The target was a DUF427 domain-containing protein: MQAQWNGKVIASSNNIVMVDGNAYFPLEDLDQVYFEPSSHTTECGWKGTASYYNINVDGKVNENAAWFYANPKEAAKQIKGRVAFWKGVVVN

The starting antibody Fv, with heavy (HC) and light (LC) chains each numbered sequentially, was: VH: QVQLVQSGAEVKKPGSSVKVSCKASGGDFIISYISWVRQAPGQGLEYLGEVFPYSDTTNYNKKFKGRVTITADKSTSTAYMELSSLRSEDTAVYYCARDTDGGPIDDGALAYWGQGTMVTVSS VL: DVVMTQSPLSLPVTLGQPASISCRSSQSLLDSNGFTDLNWFQQRPGQSPRRLIYKASFRDSGVPDRFSGSGSGTDFTLKISRVEAEDVGVYYCMQSLEYPYTFGQGTKLEIK

In silico complex, binder last:
């Protein structure tokens, strides 16, 4: 399974966890050159606090387009540290 | 695909109870909120409550306090709503609904609906 | 409980013309993540409700783009840019900020 943004494959993995219809990639399967830390956080009632990355491909920035749970709640423990994508990132 | 299939129509006498089932397929039942909503003939929609199957945590509309019980059976991916002490004004179509596959945020909103179960309370 | 008030309750519309349905809440629906927890549902005759709009303005998958939601705080609008015959039914707003979730009274859309 691959994630693509702005014409680049930014993640590729055979080790996906599917939760709530979202594909969660292992952190090591991200091409780190395209990812920048974000200070943005959100709360999910059953998953916990999400942290975010910005995606930067060739100077085009997609802010907060990747999320992860560093310390998920028990119901979401299987996705701890894994990264999922939204905001126009294509995952197939 | 997410699908919710409910049990068939019921005719009940006042003072009895009814238990409606909602079998889910597609998505992940254990981590999906399952909600119940009713609609009396010619009337609007009324929220009854919900269950989160992972923890069996429930939230109920206080209007139905003591009469509504919502449960989940994780092994069969089936939620149940039981309404006790039935009255004629409980005659309605009862719907189950579940949340959508969201991004990083709960949307908490009745995205997928069952076909409805008619419950008729008459003497 | 949060009270949801719709207007109009009956909405006769000519095919191809726009329609607008108003919904008001008794309190702000802004959640802690900065979203507005307001939903719109369509119920066609004899069918289960179908969600059209969530978080005030986001269309669900498969919902035609002639449907749009807007508003913030306590005042919300569902618009249909050009009404089609298949749009006949009852439309409900619902808040999902606080339990119990509460619906507006419904707006019956009919073709004149």
């Amino acid at each position: 399974m691959q994630a693509q943004w702005n014409g680049k494959v930014i993640a590729s993995s055979n080790n996906i966890v599917m939760v709530d219809g979202n594909a969660y990639f292992p952190l090591e399967d991200l091409d780190q050159v395209y990812f920048e830390p974000s200070s943005h956080t959100t709360e999910c009632g059953w998953k916990g606090t999400a942290s975010y990355y910005n995606i930067n491909v060739d100077g085009k920035v997609n802010e907060n387009a990747a999320w992860f749970y560093a310390n998920p709640k028990e119901a979401a423990k299987q996705i701890k540290g894994r990264v999922a994508f939204w905001k126009g990132v294509v995952v197939n | 695909q997410v699908q919710l299939v409910q049990s068939g129509a019921e005719v009940k006498k006042p003072g009895s109870s009814v238990k409606v089932s909602c079998k889910a397929s597609g998505g992940d039942f254990i981590i999906s909120y399952i909600s119940w909503v009713r609609q009396a003939p010619g009337q609007g929609l009324e929220y009854l409550g919900e269950v989160f199957p992972y923890s069996d945590t429930t939230n109920y509309n206080k209007k139905f306090k003591g009469r509504v019980t919502i449960t989940a059976d994780k092994s069969t991916s089936t939620a149940y709503m039981e309404l006790s002490s039935l009255r004629s004004e409980d005659t309605a179509v009862y719907y189950c609904a579940r949340d959508t596959d969201g991004g990083p945020i709960d949307d908490g909103a009745l995205a997928y609906w069952g076909q409805g179960t008619m419950v008729t309370v008459s003497s | 409980d949060v009270v949801m008030t719709q207007s109009p309750l009956s909405l006769p519309v000519t095919l191809g013309q726009p329609a607008s349905i108003s919904c008001r809440s008794s309190q702000s629906l802004l959640d802690s993540n900065g979203f507005t927890d307001l939903n719109w549902f369509q119920q066609r005759p004899g069918q289960s409700p179908r969600r059209l709009i969530y978080k005030a303005s986001f269309r669900d998958s498969g919902v035609p783009d002639r449907f749009s939601g807007s508003g913030s705080g306590t005042d919300f609008t569902l618009k249909i840019s050009r009404v089609e015959a298949e749009d006949v039914g009852v439309y409900y707003c619902m808040q999902s900020l606080e339990y119990p979730y509460t619906f507006g009274q419904g707006t019956k859309l009919e073709i004149k």

All structures and effects on binding described here were computed rather than measured.

The first variant combined HC G102L/P104W with LC N33D. The backbone of HC G102 had hydrogen-bonded to target D20 and N22, and HC P104 had rested against target Y52, W67 and W86. LC N33 had touched target T42 and hydrogen-bonded to the E43 backbone. The prediction was that these substitutions diminished binding. No reliable binding geometry emerged. Larger side chains may have crowded CDR-H3, but no single substitution could be blamed.

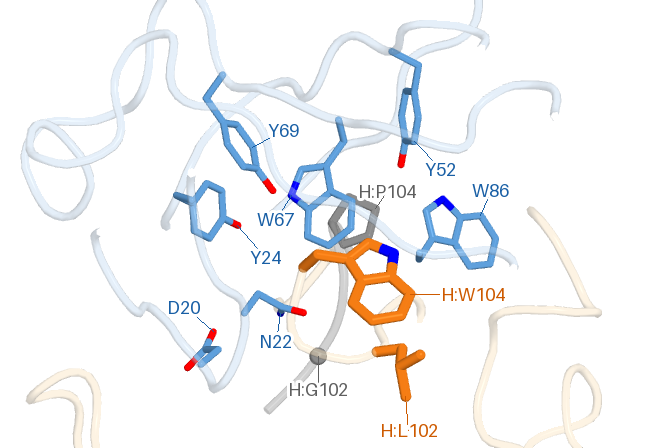
HC P104W and G102L near target D20, N22, Y52, W67 and W86, with old side chains in gray, new ones in orange and target residues in blue. Here and below, any dashes link polar atoms that lie close in one sampled model; the discussion ignores those that don't recur across predictions.

In HC I31L/Y54L/D106M, the old isoleucine had contacted target W46, the tyrosine had lain against target E74 and A75, and the aspartate had lacked a consistent partner. This variant was predicted to be a worse binder than the starting design. Its placement on the target was uncertain, so the contacts offered no explanation.

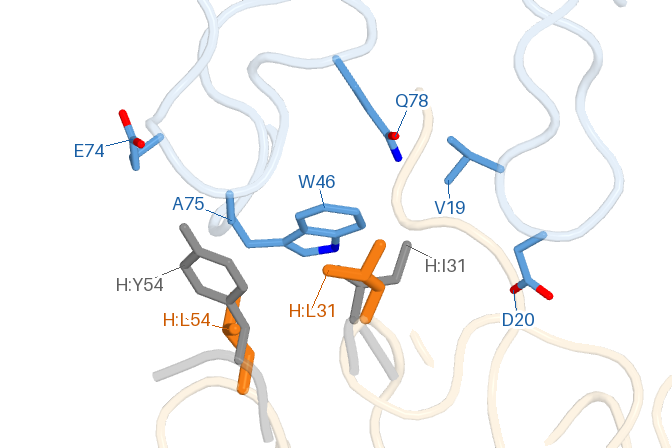
HC I31L and Y54L with target W46, E74 and A75.

HC D106M was then made alone, replacing that unengaged CDR-H3 aspartate. It was judged likely to be about neutral for binding and was not kept. The methionine reached target E43 and C44 without evident benefit. This suggested that the preceding loss had involved one or both leucines.

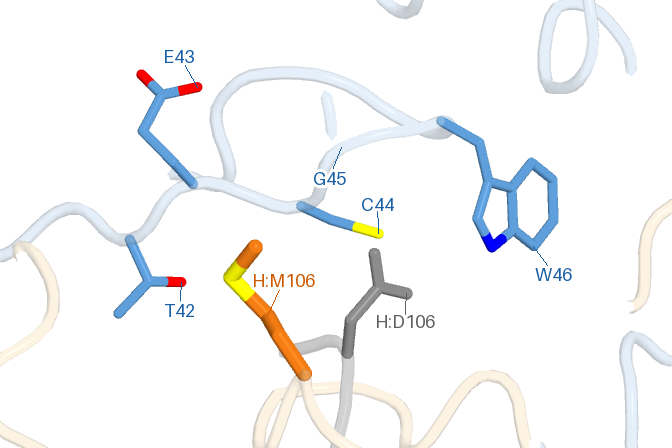
HC D106M beside the target stretch from T42 to W46.

HC T100R replaced a CDR-H3 threonine that only grazed target D20. Predicted binding surpassed that of the starting design, making this the best design so far. The arginine also made little contact with D20, leaving the gain unexplained, although a longer side chain may have suited the loop.

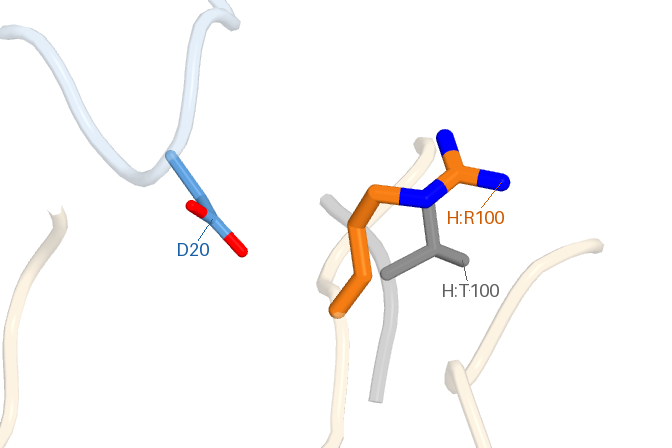
HC T100R near target D20.

HC Y54M removed the CDR-H2 ring that lay against target E74 and A75. Applied to the best design so far, it strongly disfavored modelled binding. The complex could no longer be placed with confidence. A flat, rigid ring probably covered this target loop in a way that flexible methionine could not.

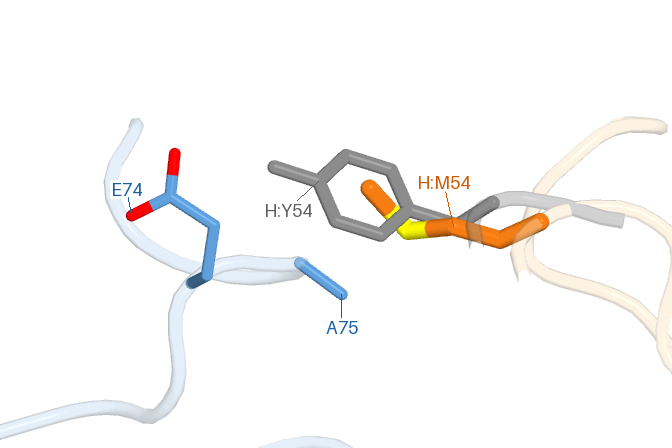
HC Y54M with target E74 and A75.

At the adjacent position, HC S55Y replaced a serine with no persistent target contact. Here the substitution raised predicted binding and was carried forward. The tyrosine packed against target E74 and A75 and hydrogen-bonded to their backbone, while HC Y54 gained a hydrogen bond to E74. The longer side chain apparently bridged a gap that serine could not span.

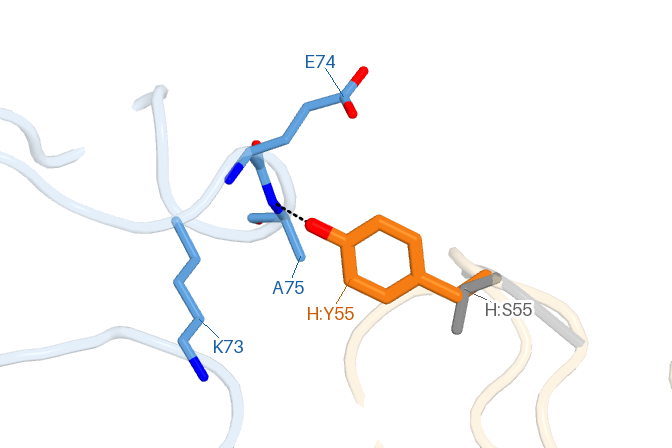
HC S55Y with target K73, E74 and A75.

HC D99S changed a CDR-H3 aspartate at the fringe of target D20. The calculation estimated that it boosted binding, and it was retained too. The serine remained peripheral, but HC R100 now leaned on target D20, and HC D101 shifted its packing from D20 to target K47. Removing a negative charge near an acidic target residue plausibly eased repulsion and let the loop resettle.

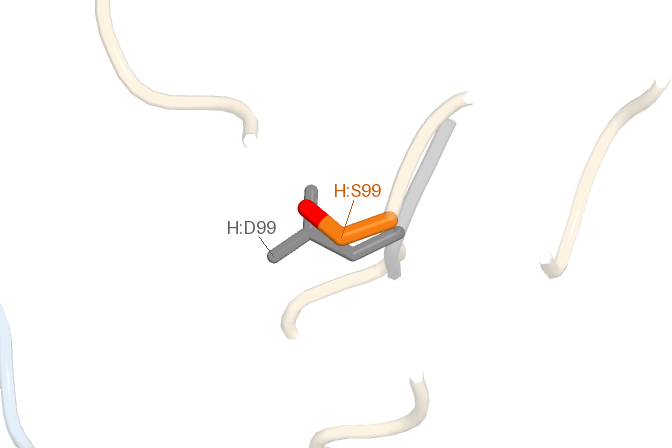
HC D99S, with no target residue close enough to be drawn.

HC R100M exchanged the arginine now resting on target D20 for an uncharged side chain. This variant was predicted to be about as good a binder as the best design so far, and arginine stayed. Methionine scarcely reached D20, but HC D101 gained hydrogen bonds to target N22 and Y24, and the HC G103 backbone bonded to target K47. A positive charge at HC 100 therefore seemed dispensable.

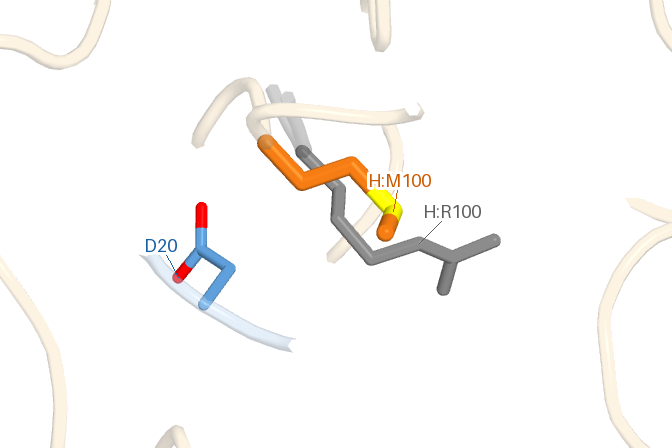
HC R100M near target D20.

HC D101Y replaced an aspartate that packed against target W46 and K47, formed a salt bridge with K47, and bonded through its backbone to target D20 and N22. The substitution was expected to be detrimental to binding relative to the best design so far. Tyrosine preserved the backbone bonds and contacted target C44 and W46, but lost K47. The new packing probably could not repay the missing salt bridge.

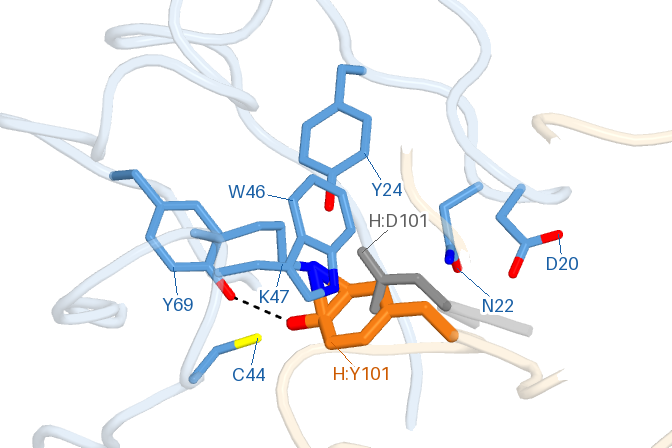
HC D101Y among target D20, N22, C44, W46 and K47.

HC I31Y altered the CDR-H1 isoleucine, which by now touched target A75 as well as W46. Computed binding trailed far behind that of the best design so far. Tyrosine kept the same partners, but HC F52 lost contact with target A75. The ring may have been too large for a space shared with CDR-H2.

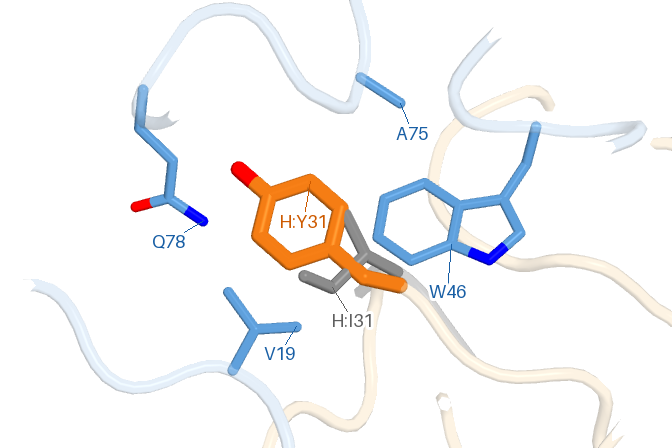
HC I31Y with target V19, W46, A75 and Q78.

HC Y55F removed the hydroxyl from a tyrosine that touched target A75 and hydrogen-bonded to the backbone of E74 and A75. Introduced into the best design so far, it heavily disfavored predicted binding. Phenylalanine still met A75 but could not form the hydrogen bonds, which implied that the hydroxyl mattered in this setting.

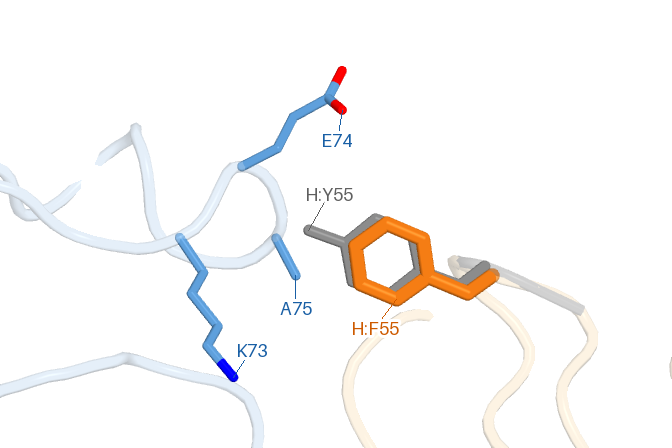
HC Y55F with target K73, E74 and A75.

HC D101L/G103Y/P104T rewrote the middle of CDR-H3. The aspartate had engaged target D20, N22, W46 and K47, the glycine had brushed target N22 and W67, and the proline had sat against target Y52, W67 and W86. Here the substitutions sharply lowered modelled binding, and no dependable arrangement of the complex was found. Losing the salt bridge while replacing both a glycine and a proline could have upset the loop's chemistry and shape together.

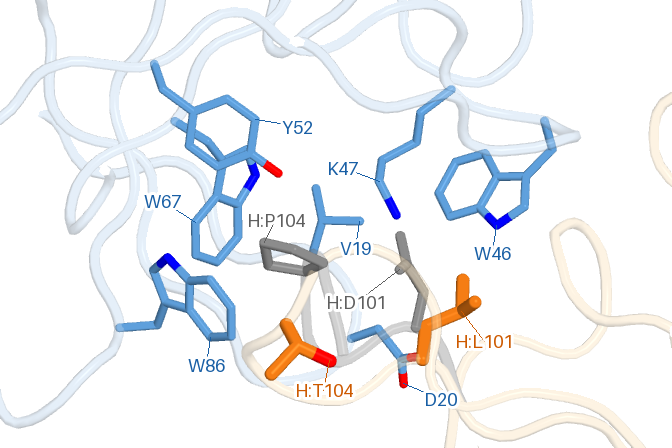
HC D101L and P104T with target D20, W46, K47, Y52, W67 and W86.

HC F52W enlarged a CDR-H2 ring that contacted target W46 and A75. By the computed estimate, it greatly diminished binding. Tryptophan retained those partners, but HC I31 lost target A75 and HC Y55 lost its bonds to the target backbone. The bulky indole presumably displaced its neighbors.

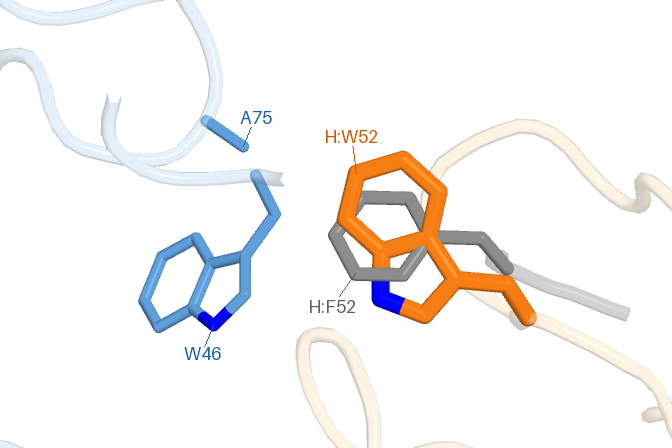
HC F52W with target W46 and A75.

HC I31F returned to the isoleucine lying against target W46 and A75. This variant was predicted to be a much worse binder than the best design so far. Phenylalanine touched the same residues, but packing was lost between HC F52 and target A75, HC R100 and target D20, and HC D101 and target K47. Together with the tyrosine result, this pointed to aromatic bulk as the problem.

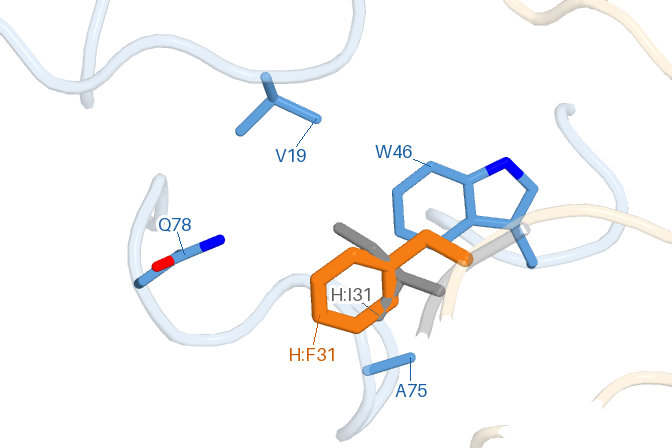
HC I31F with target V19, W46, A75 and Q78.

HC F52W/S99K was combined with LC N33M. The phenylalanine had contacted target W46 and A75, and the serine had skimmed target D20. The CDR-L1 asparagine had packed against target T42 and E43, bonding to the latter's backbone. The combination was expected to be highly detrimental to binding, and it gave no trustworthy pose. Since HC F52W had been costly alone, little could be inferred about the other substitutions.

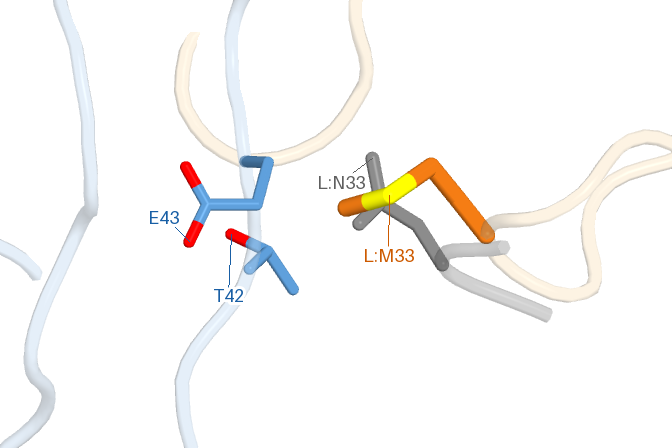
LC N33M with target T42 and E43.

HC F52Y/R100M/A109G changed the phenylalanine against target W46 and A75, the arginine against target D20, and a CDR-H3 alanine with no regular target contact. Predicted binding surpassed that of the best design so far, and all three substitutions were kept. HC Y52 retained only target W46, HC M100 hardly met target D20, and HC G109 remained unengaged. HC D101 gained packing against target D20 and hydrogen bonds to N22 and Y24, while HC D28 no longer sat close to the like charge of target D20. These shifts may have outweighed the loss of the bonds from HC Y55 to the target backbone. HC R100M alone had been neutral, and the gain could not be assigned to any one substitution.

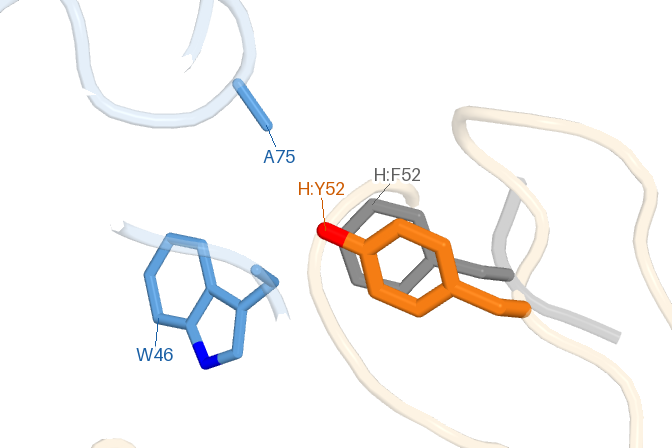
HC F52Y with target W46 and A75.

The best design overall carried HC F52Y/S55Y/D99S/T100M/A109G, had a confidently modelled interface, and was predicted to bind far better than the start: VH: QVQLVQSGAEVKKPGSSVKVSCKASGGDFIISYISWVRQAPGQGLEYLGEVYPYYDTTNYNKKFKGRVTITADKSTSTAYMELSSLRSEDTAVYYCARSMDGGPIDDGGLAYWGQGTMVTVSS VL: DVVMTQSPLSLPVTLGQPASISCRSSQSLLDSNGFTDLNWFQQRPGQSPRRLIYKASFRDSGVPDRFSGSGSGTDFTLKISRVEAEDVGVYYCMQSLEYPYTFGQGTKLEIK

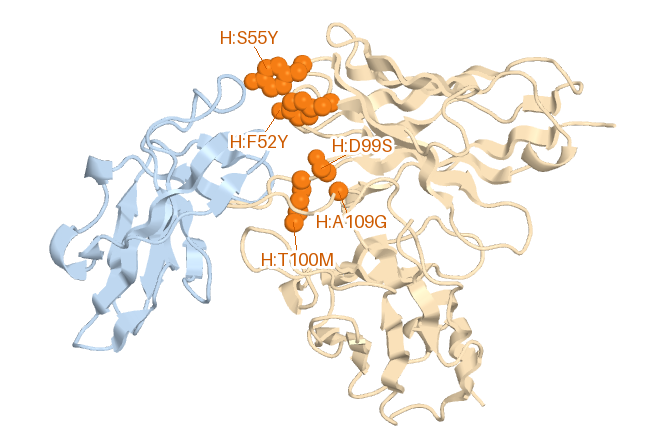
The whole final complex, with the target in pale blue, the binder in pale orange and side chains that differ from the start as orange spheres.

Taken together, the predictions favored an interface centered on CDR-H3. Aspartate suited HC 101, where it paired with target K47 and hydrogen-bonded to N22 and Y24. Glycines at HC 102 and 103 led into a proline seated against target Y52, W67 and W86, although these binder positions were changed only in combinations. Near target D20, which formed a salt bridge with HC R98 in the final model, serine was preferred to aspartate at HC 99, and either arginine or methionine served at HC 100. The light chain supplied LC N33 against target T42 and E43, and LC F35 and F58 against target W86, none of them tested alone.

Around target W46, E74 and A75, the predictions favored isoleucine at HC 31, a ring no larger than tyrosine at HC 52, and tyrosines at HC 54 and 55, even though the latter's hydrogen bonds did not persist in the final model. They argued against aromatics at HC 31, tryptophan at HC 52, methionine at HC 54, removing the hydroxyl at HC 55, and trading the charge and compact residues in the middle of CDR-H3 for hydrophobic bulk.